# Nanobody mutants against a ferritin-like domain-containing protein from Nitrospirota

The target was a ferritin-like domain-containing protein from Nitrospirota, and the sequence used may be one domain of it. Proteins of this family are typically built around a bundle of helices. The binder was a nanobody of 113 residues. Every structure and every binding outcome described here was computed, and none was measured at the bench.

Target sequence: MPELNAVQGLLQGLLIEERQLSSAYTAYLPLLHPPVLREKIRGWVGEGWKHIEALEKEIEKRGAVAGRSAAPAPTDPASDETHDLLDFFFQKEERLYYSYQEALKRTEAEDLRSLLFRHLEEQKGHIAGIQNLYAEFLYY

Starting nanobody: QVQLQESGGGLVQAGGSLRLSCAASGNIDSLNAMGWYRQAPGKEREFVAAIISSGDTVYADSVKGRFTISRDNAKNTVYLQMNSLKPEDTAVYYCASHYGAYWGQGTQVTVSS

Residues are numbered sequentially along each chain, not by an antibody scheme.

In the starting pose, the nanobody lay across helical residues of the target, with its edge reaching a loop around P74 and D76. Y99, in CDR3, was the most connected binder residue: it sat against the target's Y25, T26, L29, R42 and V45 and hydrogen-bonded to W49. Next to it, the backbone of G100 hydrogen-bonded to R38. The framework contributed too. Y37 hydrogen-bonded to the backbone of T26 and A27 and rested on P30 and L31, F47 covered A27 and Y28, R45 lay on L31, and W103 met P30. In CDR2, I52 contacted T26 and V58 contacted P74. Two binder acids sat near target acids, E44 by D80 and D61 by D76, which is not a comfortable pairing of charges.

Each mutant below was built on the parent, meaning the best design up to that point.

## 1. H98D

H98 sat in CDR3, beside Y99, and made only slight contact with the target's R42. The mutation replaced its ring with a short, acidic side chain.

Put simply, H98D was predicted to make this binder stick to the target more tightly, and the mutant became the new parent. D98 formed a salt bridge with R42. Opposite charges attract, so that may have helped, though losing the histidine beside an arginine could also account for the gain.

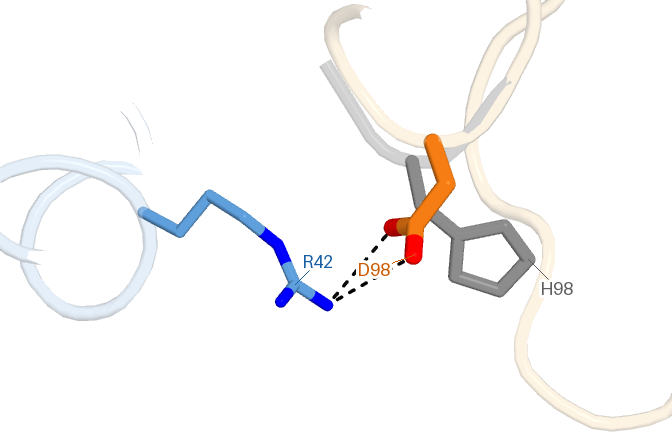
H98D beside the target's R42, with the old side chain in gray, the new one in orange and the target residue in blue. Each close-up shows one of several predicted models, with close polar atoms joined by dashes; the text goes by what most predictions agree on, which may be fewer bonds.

## 2. I52F

I52, in CDR2, rested against T26 and W49 of the target. The mutation kept the position greasy but exchanged a branched side chain for a larger aromatic ring.

Against the target, the I52F variant was predicted to perform far worse than the parent, which was kept. The model could not place this mutant with any confidence, so it gave no reliable new contacts. The extra bulk of phenylalanine was probably hard to fit here.

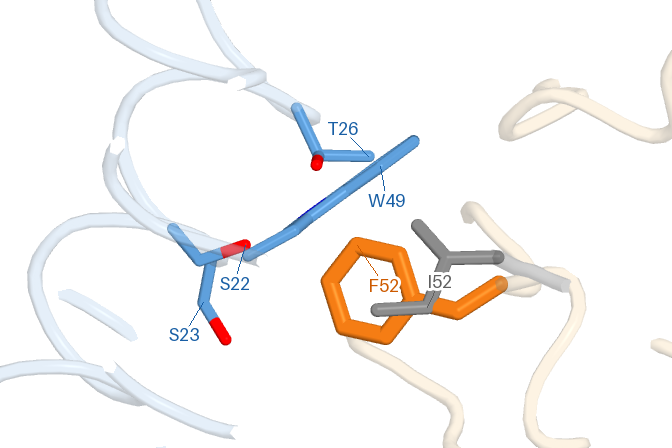
I52F with the target's S22, S23, T26 and W49.

## 3. N32H

N32, in CDR1, had no lasting contact with the target. The mutation put a larger, ring-bearing side chain in its place.

The interaction made by the N32H variant was predicted to keep about the same strength as the parent's, and the parent stayed in place. H32 only grazed W49. So slight a contact probably added little.

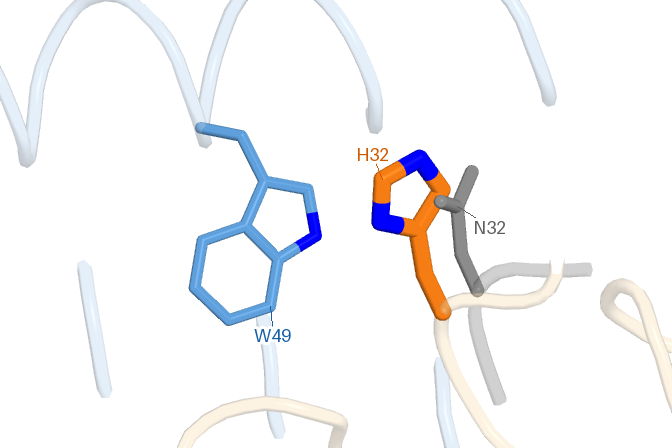
N32H with the target's W49.

## 4. G100E

G100, in CDR3, had no side chain to offer, but its backbone hydrogen-bonded to the target's R38. The mutation added a long, acidic side chain at this spot.

Where G100E was made, this binder's predicted affinity slipped by a large margin, and the parent was retained. No trustworthy pose came out of the model. A glutamate might have been expected to suit an arginine, so charge alone does not explain the loss. The likelier problem is size, where the parent had only glycine.

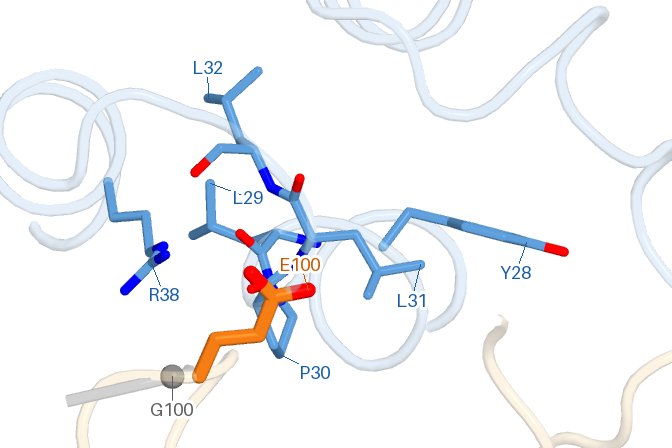
G100E laid onto the earlier design's pose, with the target's Y28, L29, P30, L31, L32 and R38.

## 5. D56Q + Y99Q

Two mutations came together. D56, in CDR2, made slight contact with the target's R19, and D56Q removed its negative charge. Y99 rested on T26, L29, R42 and V45, and Y99Q replaced its aromatic ring with a flexible, polar chain.

Per the model, binding after D56Q + Y99Q moved sharply downward relative to the parent, which was kept. Neither new residue could be placed reliably. Glutamine cannot replace the broad aromatic surface of Y99, which may be much of the reason, but the pair does not separate that loss from the change at position 56.

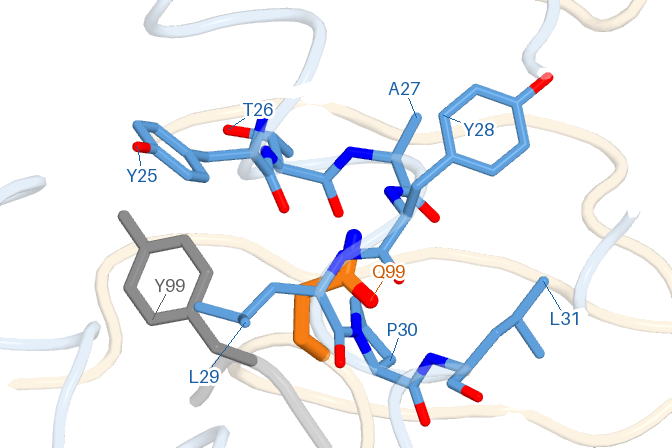
Y99Q laid onto the earlier design's pose, with the target's Y25, T26, A27, Y28, L29, P30 and L31.

## 6. V58Y + Y99W

Y99 was changed again, this time to a larger aromatic residue, so its contacts with T26, L29, R42 and V45 were at stake. The accompanying V58Y, in CDR2, replaced a small greasy side chain that lay against the target's S23.

Put simply, V58Y + Y99W was predicted to make this binder stick to the target less tightly, and the parent stood. Y58 kept S23 and added T26 and A71. W99 kept L29, R42 and V45 and lay against W49, but gave up T26. Elsewhere, N32 gained W49, E44 came up against D80, and D61 no longer sat close to D76. Much of this looks favorable, so the contacts do not explain the loss, nor do they show which mutation caused it.

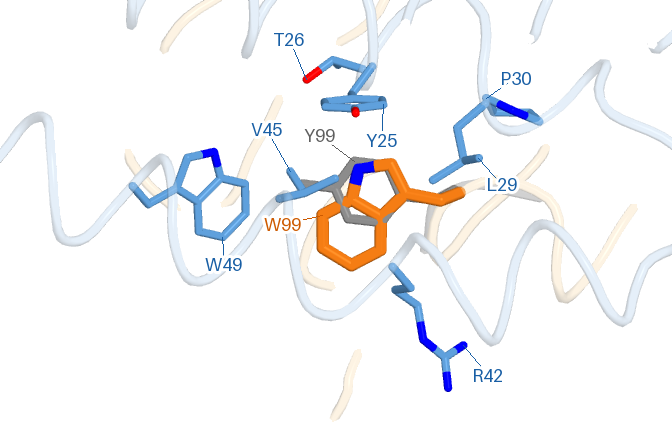
Y99W with the target's Y25, T26, L29, P30, R42, V45 and W49.

## 7. S54T

S54, in CDR2, lay against the target's W49. Threonine keeps the hydroxyl and adds one methyl group.

Against the target, the S54T variant was predicted to perform about on par with the parent, which was not replaced. T54 held the same contact with W49. The two side chains are so alike that a small effect is unsurprising.

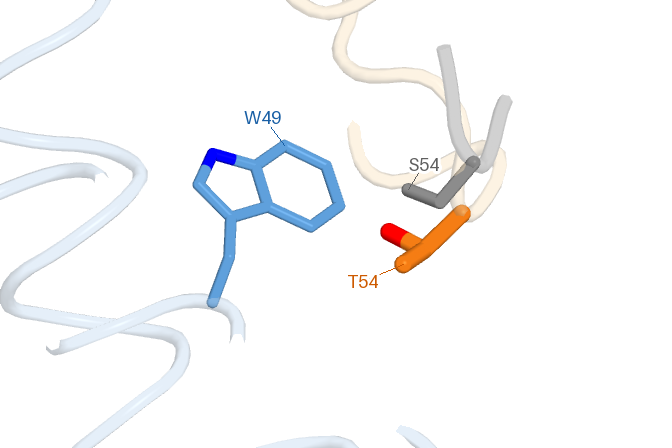
S54T with the target's W49.

## 8. A33G + D98W

A33, in CDR1, touched T26, and A33G removed its only side-chain carbon. D98, in CDR3, held the salt bridge with R42, and D98W replaced that charge with a large aromatic ring.

The interaction made by the A33G + D98W variant was predicted to lose a great deal of strength against the parent, which was kept. G33 had only a faint contact with T26. W98 lay against R42 without the salt bridge, and S53 gained contact with W49. A bulky tryptophan at 98 may have been costly, but the two mutations were not separated.

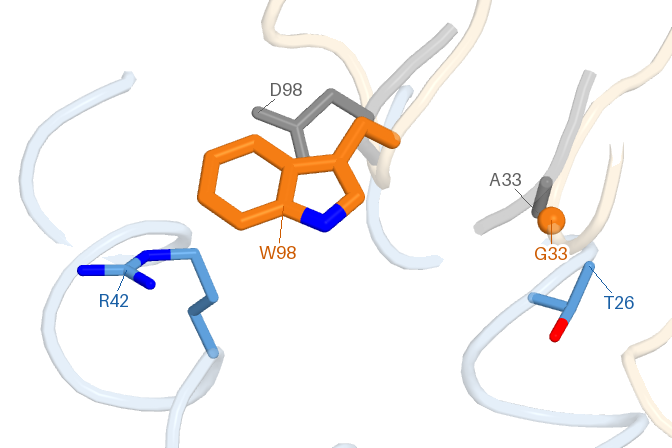
A33G + D98W with the target's T26 and R42.

## 9. D98G

D98 was then changed alone. The mutation removed the whole side chain, and with it the means to form the salt bridge with R42.

Where D98G was made, this binder's predicted affinity was roughly preserved, so the parent remained. G98 had only a marginal contact with R42. The salt bridge therefore seems to have added little by itself, and the benefit of H98D may have come largely from removing the histidine.

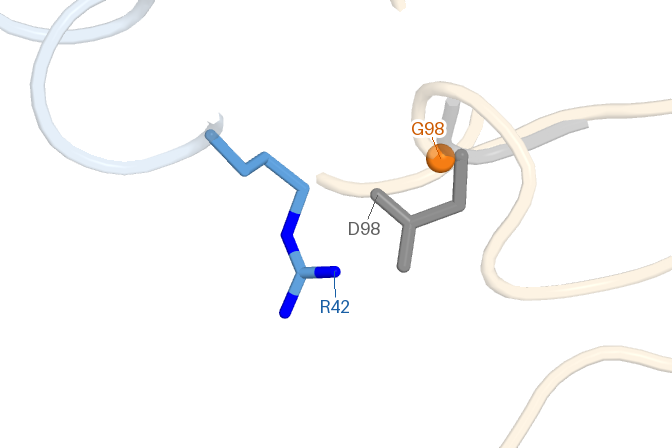
D98G with the target's R42.

## 10. A33Q + I52T

A33 touched T26, and A33Q gave it a longer, polar side chain. I52 rested on T26 and W49, and I52T made that side chain smaller and partly polar.

Per the model, binding after A33Q + I52T moved upward relative to the parent, and this mutant became the new one. Q33 hydrogen-bonded to the backbone of T26 while still lying against that residue. T52 kept T26 but let go of W49. The new hydrogen bond is a plausible source of the gain, though the share owed to I52T is unknown.

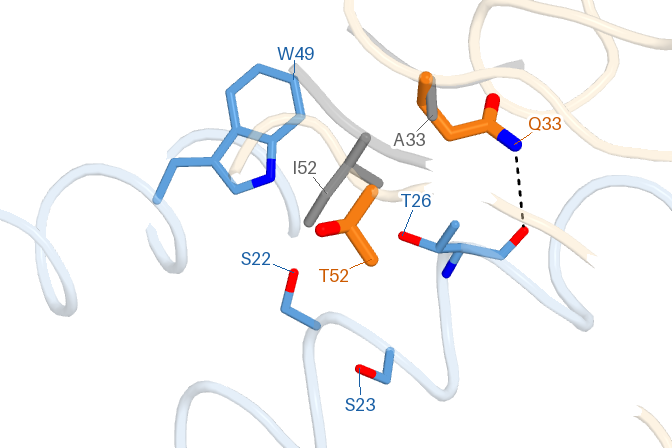
A33Q + I52T with the target's S22, S23, T26 and W49.

## 11. A50S + V58I

A50, in CDR2, touched T26, and A50S added a hydroxyl. V58 lay against S23, and V58I made it slightly larger while keeping it greasy.

Put simply, A50S + V58I was predicted to make this binder stick to the target less tightly, and the parent was kept. S50 had a weaker contact with T26. I58 held S23 and gained T26 and P74, but T52 lost T26 and Y99 lost Y25. Those losses may outweigh what I58 gained, but neither mutation can be blamed alone.

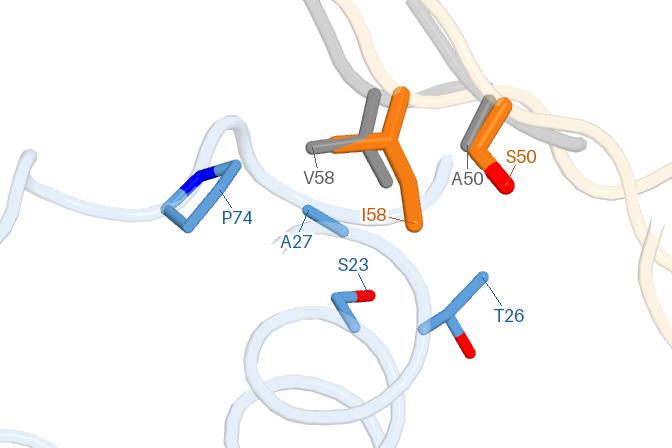
A50S + V58I with the target's S23, T26, A27 and P74.

## 12. I51H + G100F

I51, in CDR2, made slight contact with T26, and I51H replaced it with a polar ring. G100 still used its backbone to hydrogen-bond to R38, and G100F added a large aromatic side chain.

Against the target, the I51H + G100F variant was predicted to perform far worse than the parent, which stayed. The model settled on no dependable placement for either residue. Bulk at position 100 is a likely cause, as with G100E, but I51H may have contributed.

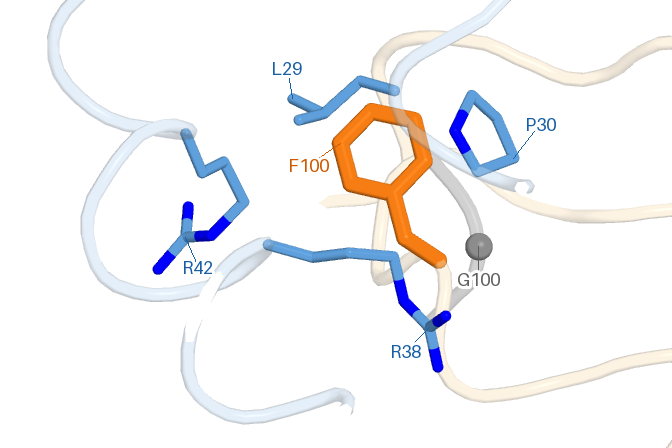
G100F with the target's L29, P30, R38 and R42.

## 13. G100P

G100 was mutated alone once more, with the same backbone hydrogen bond to R38 at stake. Proline is compact and uncharged, but much more rigid than glycine.

The interaction made by the G100P variant was predicted to lose much of its strength against the parent, which was retained. Again the pose was not reliable. Proline is larger and stiffer than glycine, and either property could be the trouble.

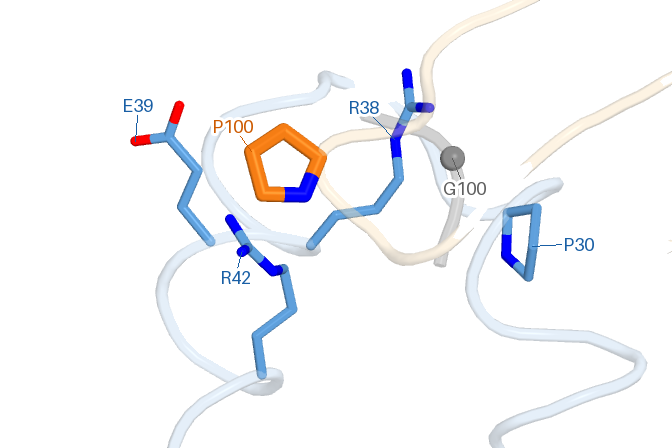
G100P laid onto the earlier design's pose, with the target's P30, R38, E39 and R42.

## 14. V58H

V58, in CDR2, lay against S23. The mutation exchanged its small greasy side chain for a polar ring that can hydrogen-bond.

Where V58H was made, this binder's predicted affinity climbed, and the mutant became the new parent. H58 hydrogen-bonded to S23 and D76 and lay against A27 and P74. Elsewhere, A50 reached A27, D56 formed a salt bridge with R19, and the backbone of D98 hydrogen-bonded to R42. Histidine probably suits this spot because it can satisfy polar neighbors, including an acid, while its ring still covers P74.

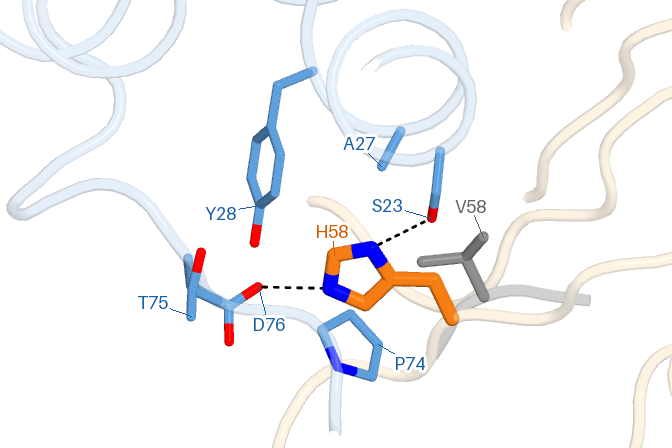
V58H with the target's S23, A27, Y28, P74, T75 and D76.

## 15. D56F

D56, in CDR2, held the salt bridge with the target's R19. The mutation replaced its charge with a greasy aromatic ring.

Per the model, binding after D56F moved downward relative to the parent, which was kept. F56 lay against S23, A71 and P74. Losing the attraction to R19 probably cost more than those contacts returned.

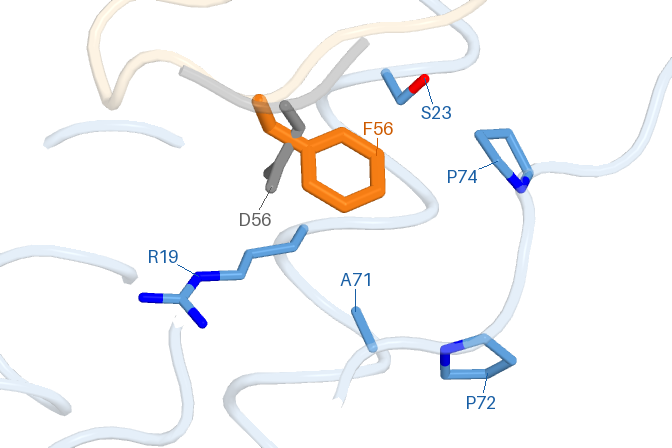
D56F with the target's R19, S23, A71, P72 and P74.

## The best design

The best design overall was the V58H mutant, which carried H98D, A33Q, I52T and V58H together. Its binding was predicted to be far better than that of the starting nanobody, and its modelled interface was confident.

Final nanobody: QVQLQESGGGLVQAGGSLRLSCAASGNIDSLNQMGWYRQAPGKEREFVAAITSSGDTHYADSVKGRFTISRDNAKNTVYLQMNSLKPEDTAVYYCASDYGAYWGQGTQVTVSS

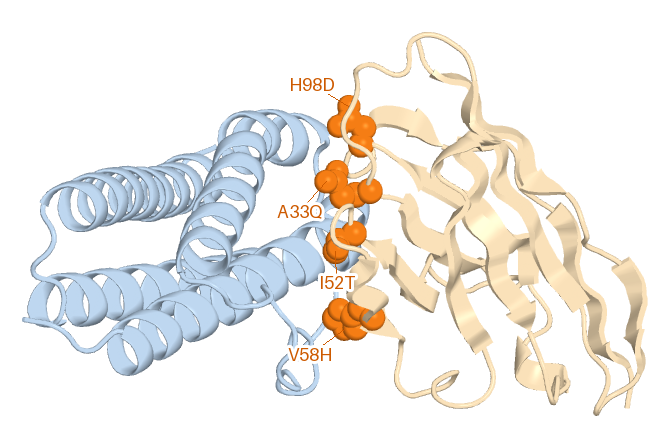
The whole final complex, with the target in pale blue, the binder in pale orange and the side chains that differ from the start as orange spheres.

## What this target wants from a binder

The predictions favor a small, unsubstituted glycine at 100, whose backbone meets R38. Glutamate and proline each failed badly alone, and phenylalanine did so alongside I51H. Beside it, an aromatic residue at 99 appears central, covering the patch from Y25 to V45. Tyrosine is the safest choice, since glutamine and tryptophan both appeared in weaker mutants, though always with a second mutation.

Around T26, the predictions favor glutamine at 33 together with threonine at 52, while phenylalanine at 52 is best avoided. Alanine at 50 is the cautious choice, because serine was tried only alongside V58I. Near the loop, histidine at 58 suits S23, D76 and P74. Tyrosine and isoleucine there came only in weaker pairs, so their own effects remain uncertain.

At 56, the predictions favor an acid facing R19 over a greasy ring. At 98, aspartate and glycine look nearly equal and histidine less suitable, while tryptophan is doubtful. Positions 32 and 54 tolerated the one change tried at each. The framework contacts of Y37, F47 and W103 persisted in the final design, but they were never mutated, so their importance is only inferred.